Our starting design is an antibody Fv, modelled against a DUF2249 domain-containing protein from Vibrionaceae. It sits on a surface of helix, strand and loop, with the heavy chain making most of the contacts.

The target sequence: MDSIITLDVSELEPPQPMHKICQTLTTLQRGQLLHVRHRREPVPLFAILAQQQFDYRHTEEEAGKHHIWIWHQGDEQAYNCLMRKSDETDRA

The starting design: VH: QVQLVQSGAEVKKPGASVKVSCKASGYTRRYGNYHWVRQAPGQGLEWMGNIDPLIEKINYAEKFKNRVTMTRDTSISTAYMELSRLRSDDTAVYYCARSEGYRTLDYWGQGTLVTVSS VL: DIVMTQSPLSLPVTPGEPASISCRSSQNLLSEDGITYLEWYLQKPGQSPQLLIYKVSNRFSGVPDRFSGSGSGTDFTLKISRVEAEDVGVYYCFQSLQYPYTFGQGTKVEIK

Backbone model:
């Protein structure tokens, strides 16, 4: 089953986006895909994700609209969910 | 029918670099995980690393980490593997393989022979 | 690194008879998601490898049903119920549980 957790931090001021994302990561289960909406590229987050064995993908829809997809490294279900989403979006 | 077509054979001197390309066609999914595997003459298969346009992290086997660079250009469905500071024991056939899921090596290119000799 | 060890390394066969190849891993290949990430590949003479079996026992598209995989934990087997001439080549087991992914040494199957 696809399980996407959406977290919109685009209206939050620092340091709240980082705090909220990290809090959500502590409860992210295998099989779940976390979708973060952010108004900035969260560069400090990426080092944390790699260190804590998460995979991620970052895209910018337009200036000020960032998408960060996060899942546990090796999680095939979450990866396949992202692949289907990305394939549909890019074909549109 | 998924097809992976690799660049042609190369002859290199020790110390040089080689860049092998792998172009995909016939797939039903635009994105795929590309793995690179090599095979020295008369020997078995050796996984070198993988690169996936959906994943920011690129994974290299430790043996190659300081000498290999994997890149991709999704717009032309092409993955690349560059191996630098070549030595004679890098002589091998280099394969790309595309995973349609995550981990499996579903489809393979024809292989690219790289010969390193002085 | 997970070491994959195949037995035998050379397997002469008679067409029409069964064949069996063993693969052992240095670590349990069962993931936390309940899936065991063990695959089998065949490299026919002069060809690129091709996927035969994934997740221990699932045949890849187009693979004949004479090929079957079994096993769990660290002990796995590929069986060919009735060997055909086109089945000659080198068979590799492969773990995709954790990086670096690793192959076994290969088992050369050839006609006696």
């Amino acid at each position: 089953m696809d399980s996407i957790i959406t977290l919109d931090v685009s209206e939050l001021e620092p340091p709240q986006p980082m705090h909220k994302i990290c809090q959500t990561l502590t409860t992210l289960q295998r099989g779940q895909l976390l979708h973060v909406r952010h108004r900035r590229e969260p560069v400090p987050l990426f080092a944390i994700l790699a260190q804590q064995q998460f995979d991620y993908r970052h895209t910018e829809e337009e200036a000020g609209k960032h998408h960060i997809w996060i899942w546990h490294q090796g999680d095939e279900q979450a990866y396949n969910c992202l692949m289907r989403k990305s394939d549909e979006t890019d074909r549109a | 029918q998924v097809q992976l077509v690799q660049s042609g054979a190369e002859v290199k001197k020790p110390g040089a670099s080689v860049k092998v390309s792998c172009k995909a066609s016939g797939y039903t999914r635009r994105y795929g995980n590309y793995h690179w595997v090599r095979q020295a003459p008369g020997q078995g298969l050796e996984w070198m690393g993988n690169i996936d346009p959906l994943i920011e992290k690129i994974n290299y086997a430790e043996k190659f980490k300081n000498r290999v660079t994997m890149t991709r250009d999704t717009s032309i469905s092409t993955a690349y593997m560059e191996l630098s500071r070549l030595r004679s024991d890098d002589t091998a056939v280099y394969y790309c393989a595309r995973s349609e899921g995550y981990r499996t090596l579903d489809y393979w290119g024809q292989g690219t022979l790289v010969t390193v000799s002085s | 690194d997970i070491v994959m060890t195949q037995s035998p390394l050379s397997l002469p066969v008679t067409p029409g008879e069964p064949a069996s190849i063993s693969c052992r891993s240095s670590q349990n290949l069962l993931s936390e998601d309940g899936i065991t990430y063990l695959e089998w590949y065949l490299q026919k003479p002069g060809q690129s490898p091709q996927l035969l079996i994934y997740k221990v026992s699932n045949r890849f598209s187009g693979v004949p049903d004479r090929f079957s995989g079994s096993g769990s934990g660290t002990d796995f087997t590929l069986k060919i119920s009735r060997v055909e001439a086109e089945d000659v080549g080198v068979y590799y087991c492969f773990q995709s549980l954790q990086y670096p992914y690793t192959f076994g040494q290969g088992t050369k199957v050839e006609i006696k």

Residues are numbered sequentially along each chain, rather than by an antibody scheme. H: and L: mark the heavy and light chains, and unprefixed residues belong to the target. Every structure and binding effect here is computed, and none is measured.

CDR-H1 lies along the helix bearing M83 and D87. CDR-H2 reaches from Y79 to the strand residues D55, R57 and W71, while CDR-H3 meets G74, E76 and Y79. The light chain adds polar contacts with R30 and E76. Each trial modifies the best design so far, the incumbent.

Trial 1 is H:P53F in CDR-H2, where the proline's backbone hydrogen-bonds to R57. Predicted binding is essentially unchanged, and the incumbent stays. The phenylalanine only grazes R57, so its ring seems to find little to pack against.

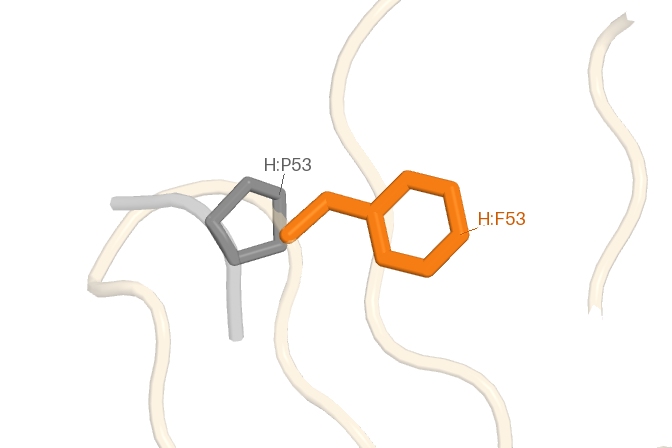
H:P53F, with no target residue near enough to draw; close-ups show old side chains gray, new ones orange and target residues blue. In every panel, a dashed line is a polar contact in that particular model; some don't hold up in repeat predictions, and the text doesn't count them.

Trial 2, H:Y102R, replaces the CDR-H3 tyrosine that packs against G74, E76 and Y79 and hydrogen-bonds to the G74 backbone. It scores far below the incumbent. No reliable pose emerges, suggesting that a flexible cation cannot stand in for the flat ring, even beside acidic E76.

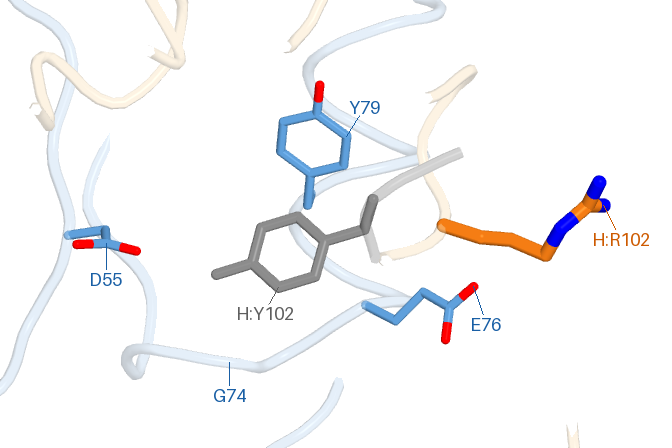
H:Y102R superposed on the earlier pose, with D55, G74, E76 and Y79.

Trial 3 pairs H:Y31M with H:G32A in CDR-H1. The tyrosine lies against S86, D87 and D90, hydrogen-bonding to D90; the glycine has no lasting contact. The modelled interface improves, and both mutations carry forward. The methionine packs against M83, which the alanine brushes. H:R29 gains a salt bridge to D87, while H:T28 loses its backbone hydrogen bond to R91. Nonpolar cover for M83 may help, though neither mutation can be credited alone.

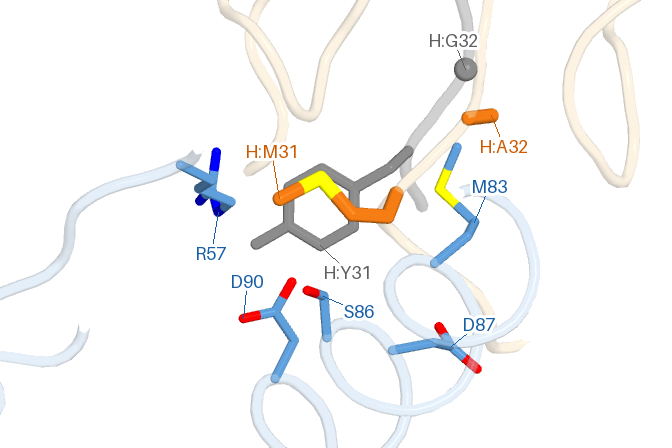
H:Y31M and H:G32A, with R57, M83, S86, D87 and D90.

Trial 4 combines H:D52E and H:Y102S. The CDR-H2 aspartate hydrogen-bonds to Y79 and rests against it; the tyrosine covers G74, E76 and Y79. The pair is predicted to weaken binding sharply and is dropped. The model cannot place it convincingly. A longer acid and a missing ring could each disturb the fit around Y79.

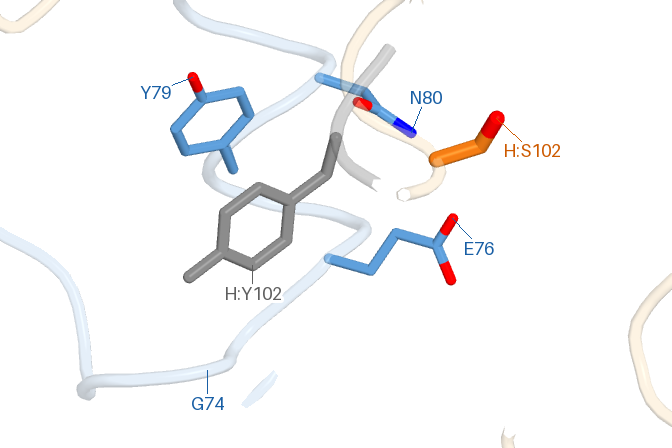
H:Y102S superposed on the earlier pose, with G74, E76, Y79 and N80.

In trial 5 we have H:G101Y and L:Y37K. The CDR-H3 glycine skims Y79 and N80, and the CDR-L1 tyrosine hydrogen-bonds to E76. This variant scores below the incumbent. The lysine forms a salt bridge with E76, but the new tyrosine merely brushes N80. Perhaps the bridge cannot repay a lost ring, or the loop needs glycine's flexibility.

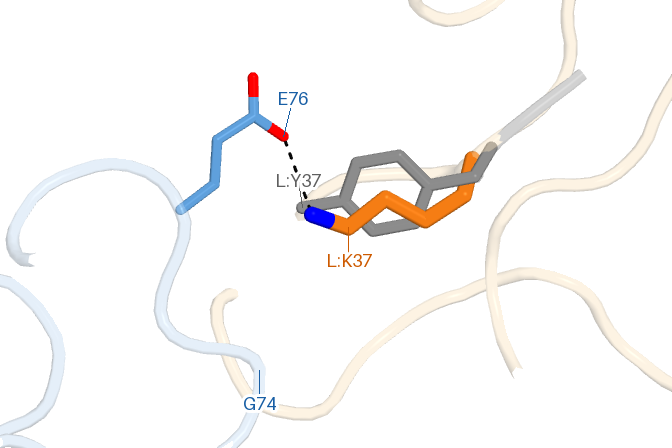
L:Y37K, with G74 and E76.

Trial 6 makes H:D52N alone, at the aspartate hydrogen-bonded to Y79. The mutation is predicted to impair binding severely, so we leave it behind. No dependable pose remains. Asparagine is nearly the same size, which points to the carboxylate itself, plausibly as a stronger acceptor for the Y79 hydroxyl.

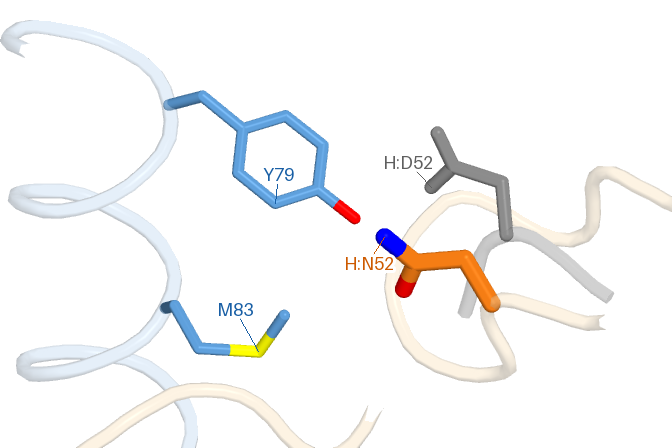
H:D52N superposed on the earlier pose, with Y79 and M83.

Trial 7 brings together H:L54R and H:Y102I. The CDR-H2 leucine nestles among R57, Y79, L82 and M83, its backbone hydrogen-bonded to R57; the tyrosine still covers G74, E76 and Y79. The variant scores far below the incumbent, and its placement is uncertain. Arginine probably suits poorly a greasy patch bordered by R57, but the lost ring could also be responsible.

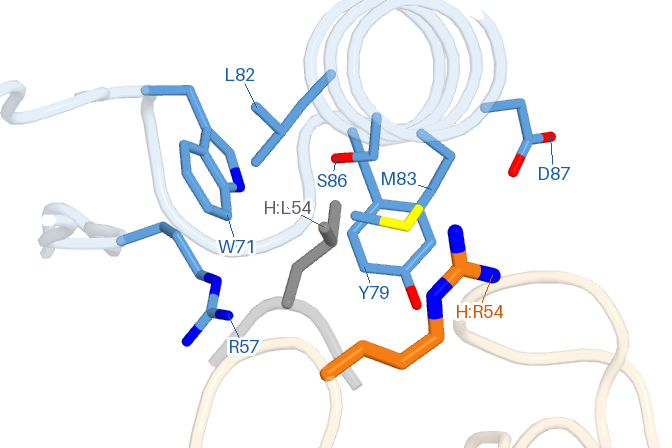
H:L54R, with R57, W71, Y79, L82, M83, S86 and D87.

Trial 8, H:M31N, changes the methionine lying against M83. It is predicted to diminish binding, and methionine stays. The asparagine hydrogen-bonds to S86 and D90, while H:L54 loses its packing against R57. Those polar contacts, which compete with water, appear to be worth less than covering M83.

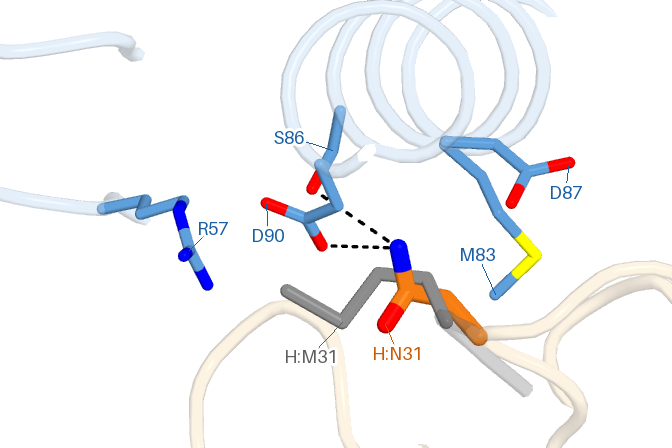
H:M31N, with R57, M83, S86, D87 and D90.

For trial 9, take H:N33K and H:I55G. The CDR-H1 asparagine hydrogen-bonds to Y79, and the CDR-H2 isoleucine leans on D55 and W71. The modelled interface deteriorates badly, and neither mutation is kept. With no trustworthy pose, we can only suspect that lysine crowds Y79 or that glycine leaves W71 uncovered.

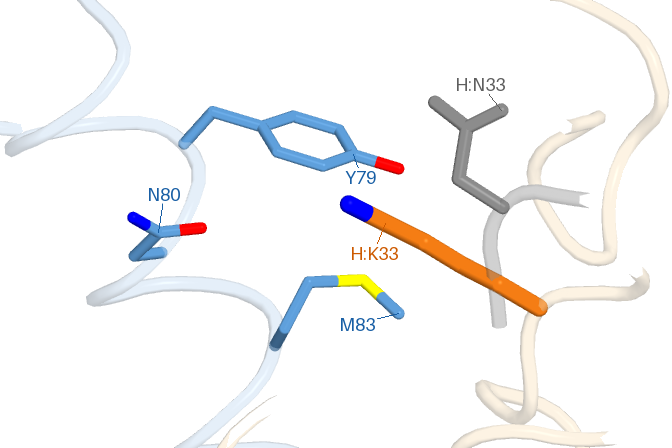
H:N33K, with Y79, N80 and M83.

Trial 10 tests H:R30N with H:A32Y. This CDR-H1 arginine packs against D90 and forms a salt bridge with it; the alanine just reaches M83. The pair is predicted to weaken binding and is set aside. The asparagine's backbone hydrogen-bonds to D87, the tyrosine finds no stable partner, and H:R103 now touches E76. Losing the charge pair may be the cost, or the added bulk may distort the loop.

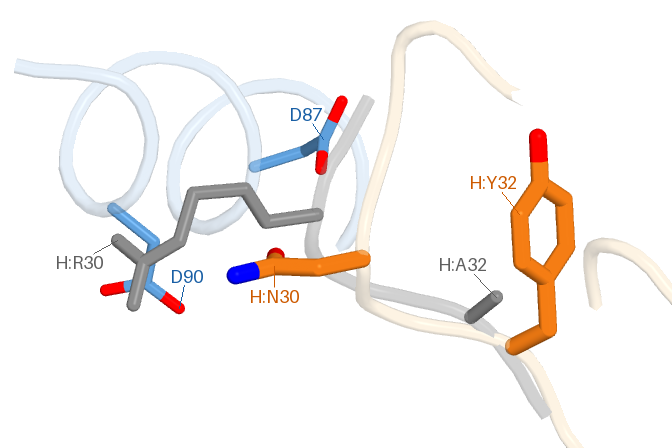
H:R30N and H:A32Y, with D87 and D90.

Trial 11 joins H:E56K to H:Y102N. The CDR-H2 glutamate forms a salt bridge with R57, and the tyrosine lies over G74, E76 and Y79. The result scores far below the incumbent, with no credible pose. Lysine would put like charges together at R57, and the ring is gone again, so either could explain it.

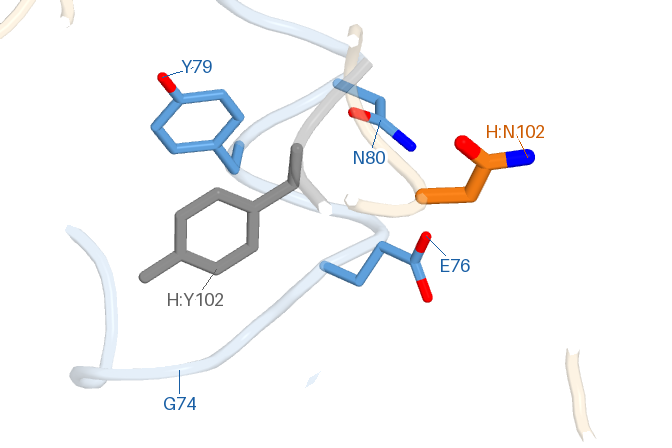
H:Y102N superposed on the earlier pose, with G74, E76, Y79 and N80.

Trial 12 introduces H:Y27M and H:N33P in CDR-H1. The tyrosine has no persistent target contact, while the asparagine hydrogen-bonds to Y79. Together they are predicted to strengthen binding, giving a new incumbent. The methionine also stays clear of the target, and the proline only skims Y79, so that hydrogen bond looks dispensable. H:R29 trades its D87 salt bridge for a hydrogen bond to N80. The contacts don't explain the gain, though proline might stiffen the loop.

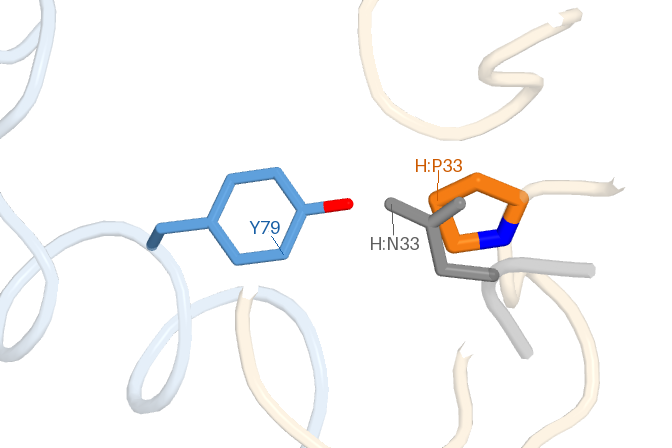
H:N33P, with Y79.

Trial 13 couples H:L54I with L:E32I. The leucine packs against Y79, L82 and M83 and keeps its backbone bond to R57; the CDR-L1 glutamate forms a salt bridge with the target's R30. This is predicted to diminish binding greatly, and the incumbent stands. The model settles on no clear pose. Isoleucine's earlier branch point may fit the patch badly, or the lost charge may matter more.

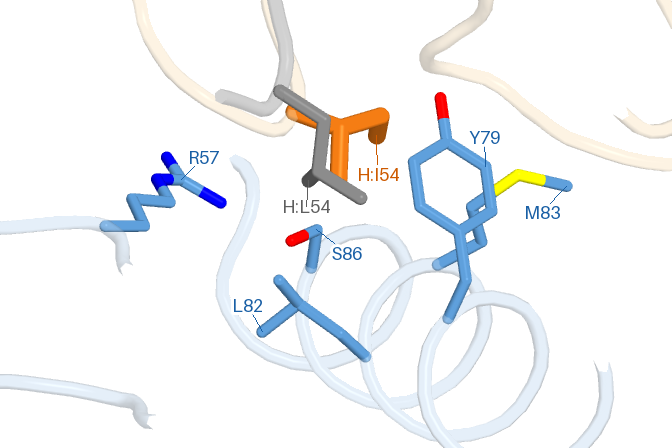
H:L54I, with R57, Y79, L82, M83 and S86.

Trial 14 is L:G34D, at a CDR-L1 glycine with no steady hold on the target. It is predicted to boost binding and joins the incumbent. The aspartate makes no lasting contact either, but its neighbour L:D33 now packs against the target's R30 and forms a salt bridge with it, despite nearing the like charge of D75. The benefit seems indirect, perhaps from a shifted loop.

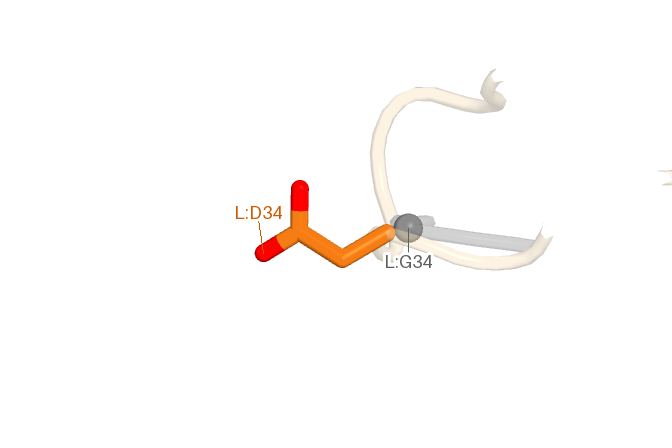
L:G34D, with no target residue near enough to draw.

Trial 15 makes H:R29Q and H:A32N. In the incumbent, this CDR-H1 arginine lies against M83 and again forms a salt bridge with D87, while the alanine grazes M83. The modelled interface deteriorates sharply, and both mutations are discarded. No convincing pose is found. Removing the charge opposite D87, or putting a polar group beside M83, could account for it.

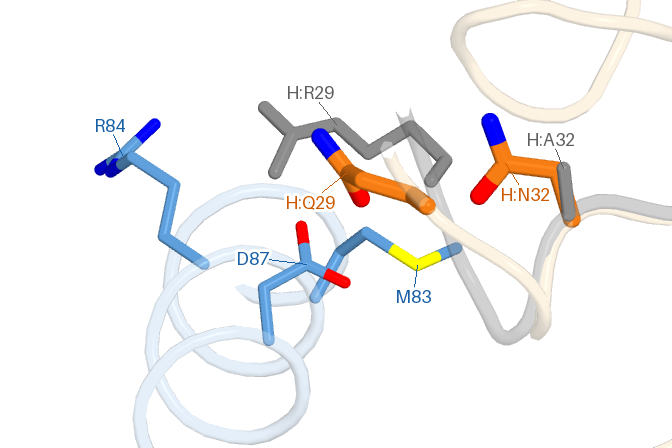
H:R29Q and H:A32N superposed on the earlier pose, with M83, R84 and D87.

The best design overall comes from trial 14 and carries H:Y27M, H:Y31M, H:G32A, H:N33P and L:G34D. It scores far above the start, although its predicted interface is only moderately confident.

Its sequence: VH: QVQLVQSGAEVKKPGASVKVSCKASGMTRRMAPYHWVRQAPGQGLEWMGNIDPLIEKINYAEKFKNRVTMTRDTSISTAYMELSRLRSDDTAVYYCARSEGYRTLDYWGQGTLVTVSS VL: DIVMTQSPLSLPVTPGEPASISCRSSQNLLSEDDITYLEWYLQKPGQSPQLLIYKVSNRFSGVPDRFSGSGSGTDFTLKISRVEAEDVGVYYCFQSLQYPYTFGQGTKVEIK

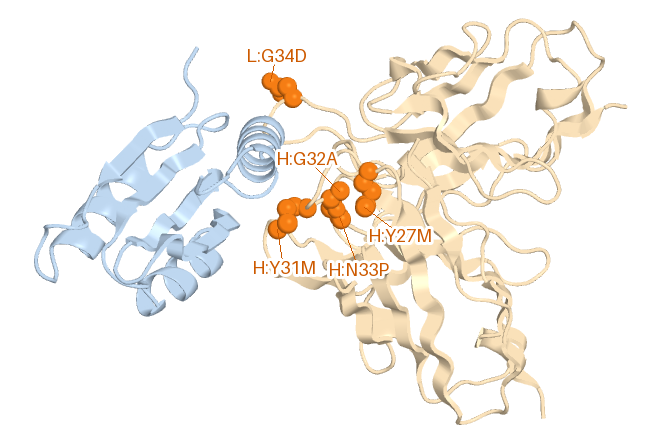
The final complex, with the target pale blue, the binder pale orange and side chains that differ from the start as orange spheres.

So what does this target want? The predictions favor close packing around Y79, L82 and M83. Single mutations give the clearest support, for tyrosine at H:102, aspartate at H:52 and methionine at H:31. Paired mutations suggest, less firmly, keeping leucine at H:54, isoleucine at H:55 against W71, and a small residue at H:32.

Around that core, the models favor complementary charges: H:R29 opposite D87, H:E56 opposite R57, H:K57 opposite D55, and L:K55, alongside the hydroxyl of L:Y37, opposite E76. An acidic CDR-L1 suits the target's R30, with L:E32 and L:D33 making the contacts and L:D34 apparently helping indirectly.

The predictions argue against removing the H:102 ring, neutralizing H:52, or trading packing on M83 for polar contacts. A new hydrogen bond or salt bridge does not by itself ensure better predicted binding.